The target is a VOC domain-containing protein.

Target sequence: MKPPSAIMETALYTDDLDAAEAFYRDVFGLEVVRRLPGQFVFFRCGRQMLLIFDPQQSGRANPDNPIPRHGAVGQGHFCFYAKDKSEVDAWKARFETLGIPLEHYHRWPNDSYSVYIRDPAGNSVEVGEGKLWGFE

Starting nanobody, numbered sequentially along the chain: DVQLVESGGGLVQPGGSLRLSCAASESISSKKNIAWYRQGPGEQRELVAVIRSGGSLRYADSVKGRFTISRDNAKNMVYLLMSNLRPEDTAVYYCNRLNYLPWGQGTQVTVSS

The predicted pose of the binder on its target:
């Protein structure tokens, strides 16, 4: 059996789904694929999915829903891929123009760059150069 | 459509006080995380204070002990009481849902002798 070649879904949690929807749609241009008010909003990102849940709903026992419960307290983290430093810097400039506070701008030892912001729930959102992990 | 309108800015002397107001629609007042931000000349917008839907509060280190965020749900208002103001507090102040777009017009606070 071969190892998995990709992560298909990233799950994050929020106490304000409307704000999360607006943030990922308007800042990053992500397509909403499915939503259920008060419960979740799901975005497409290339061949991957970003799943945003209200943890009070995703963690709630529901005998009519066989999908296992999940939820987290605190803030999650994930990174959007950028092809090079120029693309990271373009995202950094966009966040500045939109008035989104930059939390951090970092140069890694292998000369790759990342920029960090927070989403409405305080989840850490990175845009990072694929070079960090040897992609391209 | 949620509207947040800032007011209460003005010119104040160092050491003075000012209370900023954020008028919110009834639908967001008590059920959302509301934050005050500020942006000084040539600077990045920074988070100043947060009041979460559960009532917990958070402050930037630069204003801790001097600024107080509060909420009046009956009036659909969020306030920022600023005390012991310093010239570096000079900025346009914005009230918004935490990291929500778009931004309002803001209210100018100028601390100058």
């Amino acid at each position: 059996m071969k190892p998995p070649s990709a992560i298909m879904e990233t799950a994050l949690y929020t106490d304000d789904l409307d704000a999360a929807e607006a943030f990922y749609r308007d800042v990053f241009g992500l397509e909403v694929v499915r939503r259920l008010p008060g419960q979740f909003v799901f975005f497409r990102c290339g061949r991957q999915m970003l799943l945003i849940f209200d943890p009070q709903q995703s963690g709630r026992a529901n005998p009519d829903n066989p999908i296992p419960r999940h939820g987290a307290v605190g803030q999650g983290h994930f990174c959007f891929y950028a092809k090079d430093k120029s693309e990271v810097d373009a995202w950094k400039a966009r966040f500045e123009t939109l008035g989104i506070p930059l939390e951090h701008y970092h140069r890694w030892p292998n000369d790759s760059y990342s920029v960090y912001i927070r989403d409405p729930a305080g989840n850490s959102v990175e845009v990072g150069e694929g070079k960090l992990w040897g992609f391209e | 459509d949620v509207q947040l309108v800032e007011s209460g800015g003005g010119l104040v002397q160092p050491g003075g006080s000012l209370r900023l107001s954020c008028a919110a629609s009834e639908s967001i007042s008590s059920k959302k995380n509301i934050a005050w931000y500020r942006q000084g000349p040539g600077e990045q917008r920074e988070l100043v204070a947060v009041i979460r839907s559960g009532g917990s509060l958070r402050y930037a280190d630069s204003v801790k002990g001097r600024f107080t965020i509060s909420r009046d749900n009956a009036k659909n208002m969020v306030y920022l009481l600023m005390s012991n103001l310093r010239p570096e507090d000079t900025a346009v102040y914005y009230c918004n849902r935490l990291n929500y777009l778009p931004w309002g017009q803001g209210t100018q606070v100028t601390v100058s002798s």

All structures here are computed, and every effect on binding is inferred from the modelled complexes rather than measured.

In round 1, following R97H in the binder's CDR3, predicted binding is reduced. R97 forms a salt bridge with the target's D16, while the histidine variant cannot be placed on the target with confidence. Histidine is shorter and mostly uncharged, so it is probably a poor partner for that aspartate. The starting design remains the parent sequence.

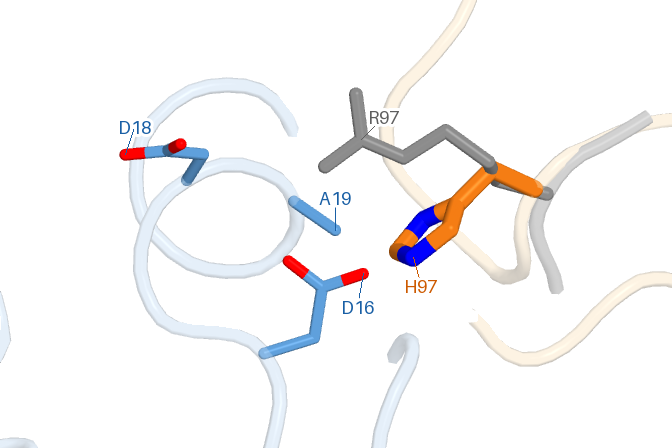
R97H laid onto the parent's pose beside target D16, D18 and A19, with the old side chain in gray, the new one in orange and target residues in blue. Each close-up shows one of several predicted models, with close polar atoms joined by dashes; the discussion ignores those that don't recur across predictions.

In round 2, the L98F variant's predicted affinity rises above the parent's. The binder's L98, in CDR3, only grazes target P120, whereas phenylalanine packs against R118, P120 and G122. The broad ring plausibly covers surface that leucine leaves open. Nearby, binder N33 and R52 gain hydrogen bonds to the backbone of target P120 and A121, respectively, while R52 loses its salt bridge to target D15 and binder N99 lets go of target D119. L98F joins the parent sequence.

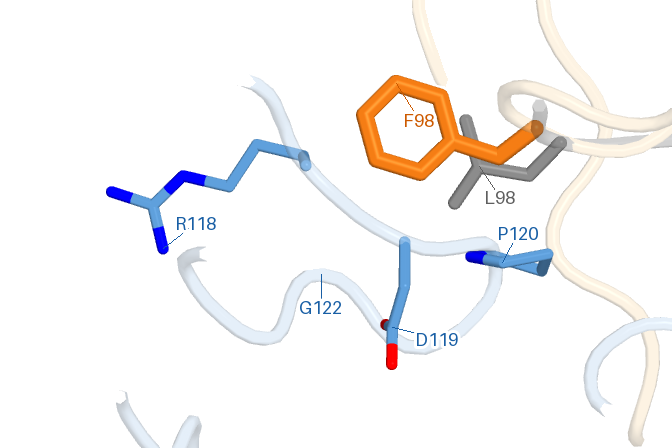
L98F with target R118, D119, P120 and G122.

Round 3 tries L101Y, also in CDR3, and the prediction, in short, is much worse. The binder's L101 rests against L98 in a target helix, and with tyrosine no reliable complex emerges. A large ring with a polar tip may not fit this small hydrophobic contact.

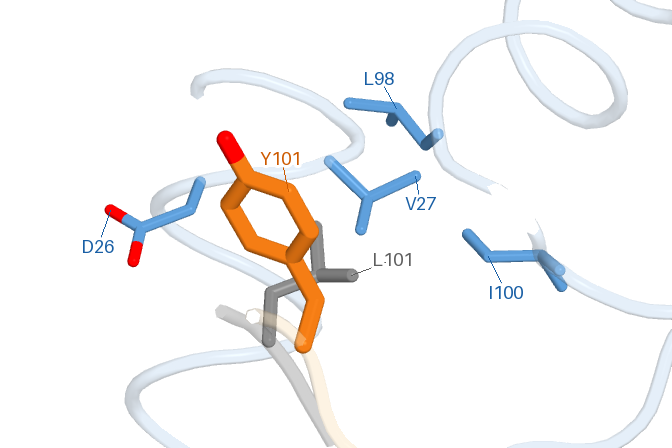
L101Y with target D26, V27, L98 and I100.

For L101K in round 4, the computed verdict is strongly unfavorable. The contact between two leucines again gives way to an uncertain placement. Lysine would bring a charge up to the target's nonpolar L98, which is likely costly. The parent keeps L101.

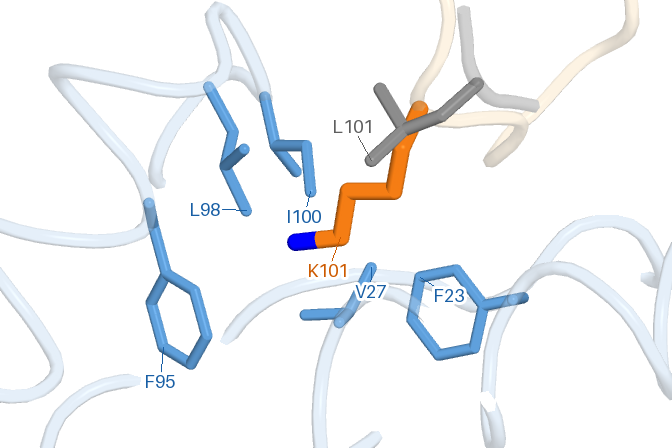
L101K laid onto the parent's pose, with target F23, V27, F95, L98 and I100.

In round 5, N33Q in CDR1 is expected to leave the binder on par with the parent sequence. Both amides hydrogen-bond to the backbone of target P120, so the site seems to tolerate the extra length. Binder R52 loses its bond to target A121 at no evident cost. N33 stays.

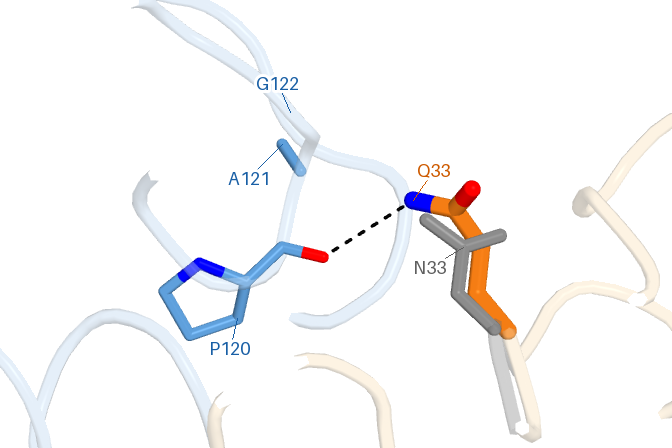
N33Q with target P120, A121 and G122.

Following R97N in round 6, modelled binding is sharply reduced. In the current parent, R97 forms salt bridges with both D16 and D18 of the target and packs against A19. With asparagine, the model finds no dependable binding mode. A short, neutral amide presumably cannot replace a long cation beside these acids.

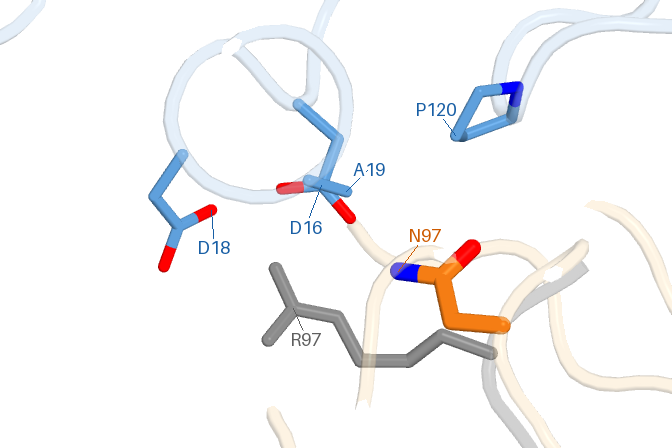
R97N laid onto the parent's pose, with target D16, D18, A19 and P120.

In round 7, the predicted affinity of the CDR2 variant R52M climbs far above the parent's. Arginine hydrogen-bonds to the backbone of target A121, while methionine only brushes Q75, A121 and G122. These contacts do not explain so large a gain. One possibility is that a neutral side chain sits here more easily than a charged one that has lost its salt bridge. R52M is carried forward.

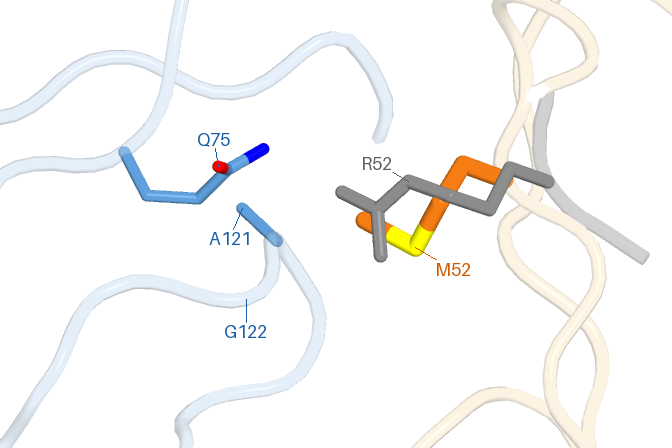
R52M with target Q75, A121 and G122.

Round 8 makes the CDR3 edit N99L, and the computed result is far worse. N99 hydrogen-bonds to the backbone of target R118, and the leucine variant has no trustworthy position on the target. Leucine is similar in size but lacks the amide, suggesting that the site needs asparagine's particular shape and polarity.

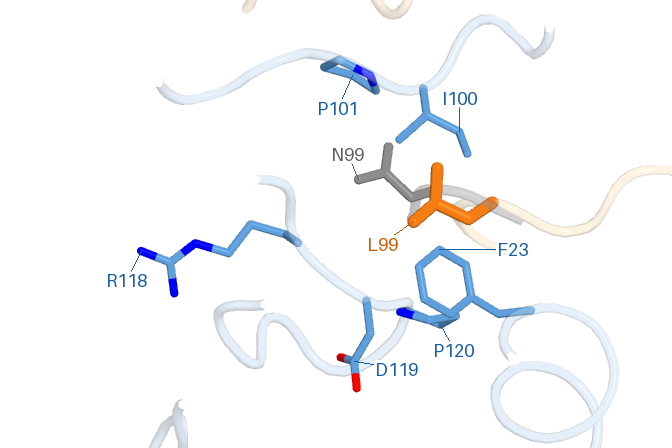
N99L with target F23, I100, P101, R118, D119 and P120.

Looking at Y100L in round 9, the predicted verdict is favorable. In the parent, this CDR3 tyrosine packs only against target A19, whereas leucine reaches A19, A22 and F23 along the same helix. The smaller aliphatic side chain seems to settle into this hydrophobic patch better than a rigid ring does. Y100L enters the parent sequence.

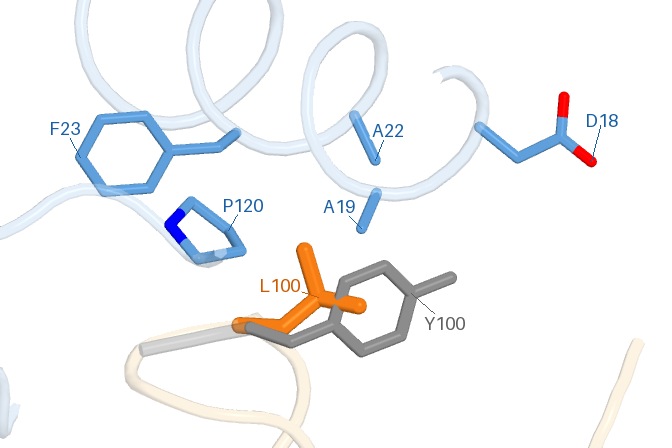
Y100L with target D18, A19, A22, F23 and P120.

In round 10, L101I is predicted to bind about as well as the parent. Isoleucine keeps the contact with target L98 and adds target I100, while the binder's L100 picks up target P120. The added contacts bring no clear benefit, but the position evidently accepts another aliphatic residue of leucine's size. L101 is retained.

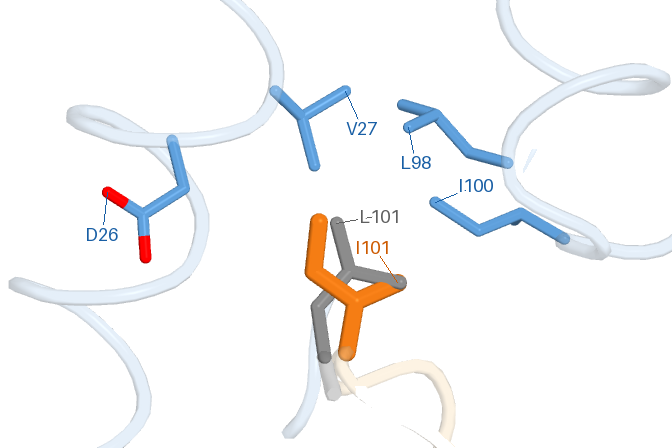
L101I with target D26, V27, L98 and I100.

Following F98V in round 11, predicted binding is reduced. Phenylalanine spans target R118, P120 and G122, while valine reaches only P120. Binder R58 also loses its salt bridge to target E103, though it escapes the like charge of R118. New packing of binder N99 on target F23 and binder L100 on target P120 does not make up the difference. As with the original leucine, the side chain is probably too small to cover the site.

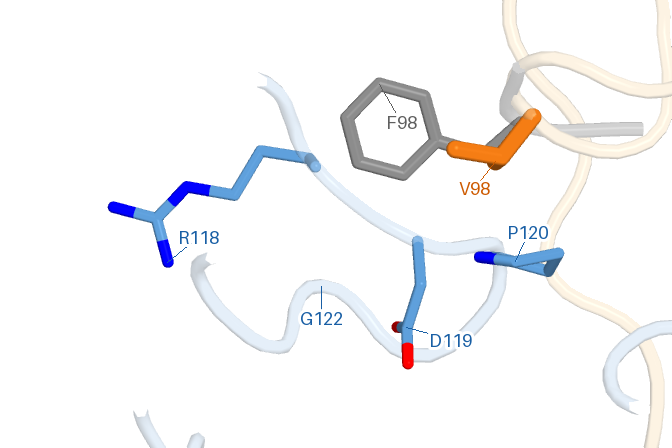
F98V with target R118, D119, P120 and G122.

In round 12, the R97G variant's computed affinity sinks far below the parent's. The salt bridge to target D16 disappears, and glycine makes only slight contact with target P120. Binder L100 gains packing on P120, but that apparently cannot replace the charge pair. Removing the side chain may also loosen CDR3.

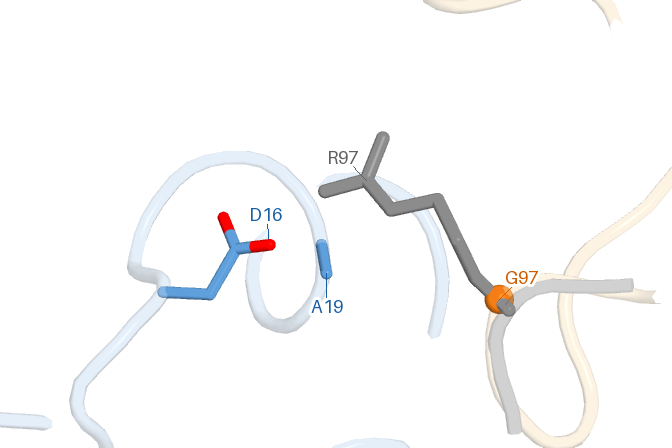
R97G with target D16 and A19.

Round 13 returns to R97H, now alongside F98, M52 and L100, and the prediction is much worse than for the parent sequence. Arginine pairs with target D16, while histidine once more leaves the complex poorly defined. The gains made elsewhere do not seem to relieve the need for this salt bridge.

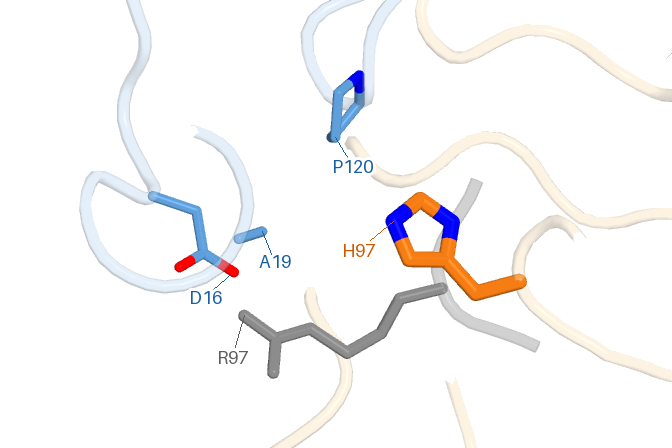
R97H with target D16, A19 and P120.

For L100F in round 14, the modelled verdict is unfavorable. The binder's leucine packs against target A19, A22 and F23, but phenylalanine keeps only A19. Binder N99 also loses its packing on target I100, while binder K31 gains a contact with target D15. Phenylalanine behaves much like the earlier tyrosine, which points to the ring, rather than the hydroxyl, as the poor fit.

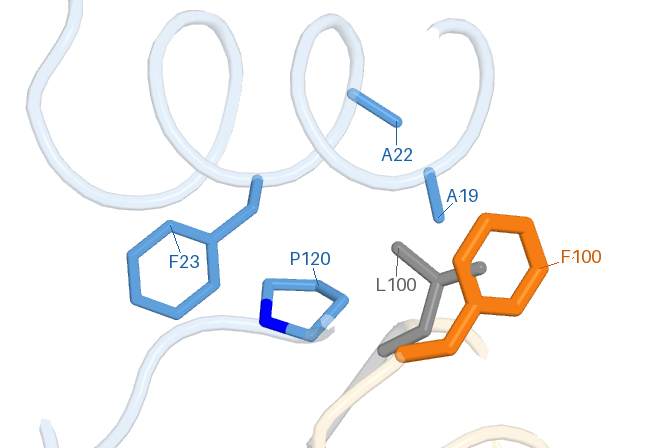
L100F with target A19, A22, F23 and P120.

In round 15, N33D is expected to make the binder far inferior to the parent. N33 hydrogen-bonds to the backbone of target P120, and the aspartate variant yields no convincing complex. Unlike asparagine and glutamine, a carboxylate cannot donate a hydrogen bond to a backbone carbonyl. Its negative charge may also be unwelcome near the target's acidic residues.

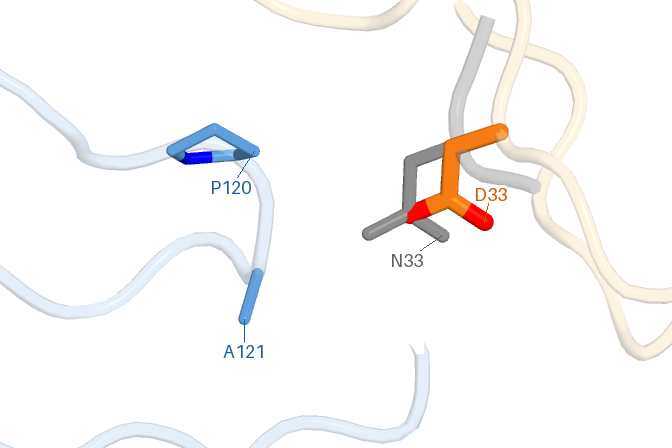
N33D with target P120 and A121.

Following N99H in round 16, predicted binding is greatly reduced. Histidine keeps asparagine's packing on target I100 and its hydrogen bond to the R118 backbone, and adds packing on target P101 and R118. Binder L100 gains target P120, while binder F98 loses target G122. The contacts do not account for a drop this size, though the bulkier ring may strain the loop. Keeping the hydrogen bond is evidently not enough.

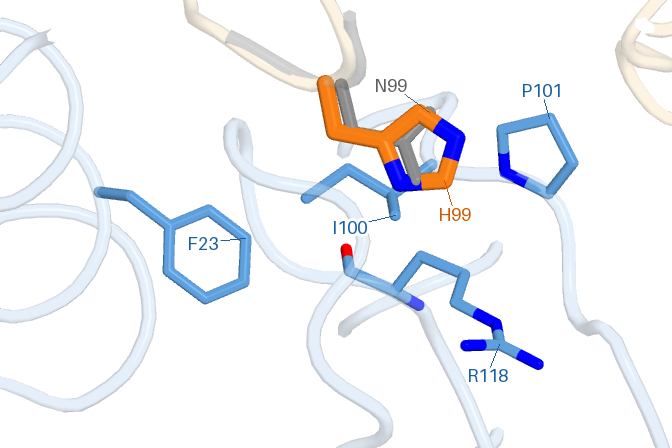
N99H with target F23, I100, P101 and R118.

In round 17, the L100M variant's predicted affinity stays level with the parent's. Methionine keeps target A19 and trades leucine's contacts with A22 and F23 for one with P120. A flexible, nonaromatic side chain can apparently find an equally good fit nearby. The parent keeps L100.

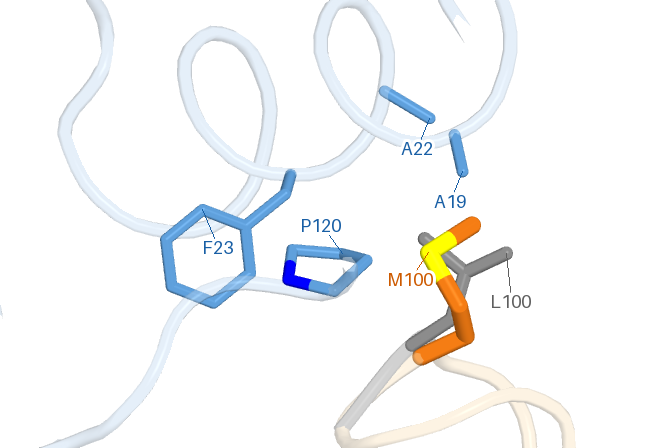
L100M with target A19, A22, F23 and P120.

The best design overall carries L98F, R52M and Y100L. Its modelled interface is confident, and it is predicted to bind far better than the starting nanobody.

Final sequence: DVQLVESGGGLVQPGGSLRLSCAASESISSKKNIAWYRQGPGEQRELVAVIMSGGSLRYADSVKGRFTISRDNAKNMVYLLMSNLRPEDTAVYYCNRFNLLPWGQGTQVTVSS

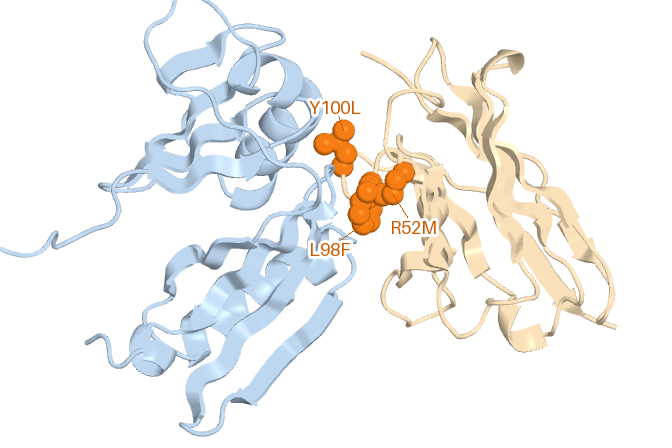
The final complex, with the target in pale blue, the binder in pale orange and the side chains that differ from the start as orange spheres.

Against this target, the predictions favor a CDR3 that combines one positive charge, one small amide and closely fitted hydrophobic side chains. Binder position 97 calls for arginine to pair with target D16, which binder K32 also engages. Position 98 does best with phenylalanine across target R118, P120 and G122, and position 99 with asparagine at the R118 backbone. Position 100 prefers leucine or methionine beside target A19, and position 101 prefers leucine or isoleucine against target L98.

Outside CDR3, the models favor a neutral amide at binder position 33 for the backbone of target P120, and methionine over arginine at 52, for reasons that remain unclear. Binder residues that were never edited complete the interface: S53 bonds to target D15, R58 pairs with E103, Y37 and L47 pack on P101, Q44 on E96, and R45 and W103 on G99, with W103 also bonding to the target's L98 backbone.

The predictions argue against removing the charge at binder position 97, shrinking 98, or replacing N99 with leucine or histidine. They also disfavor aromatic rings at 100, tyrosine or lysine at 101, and aspartate at 33. Extra contacts alone do not guarantee better predicted binding, and matching each side chain's size and polarity to its site appears to matter more.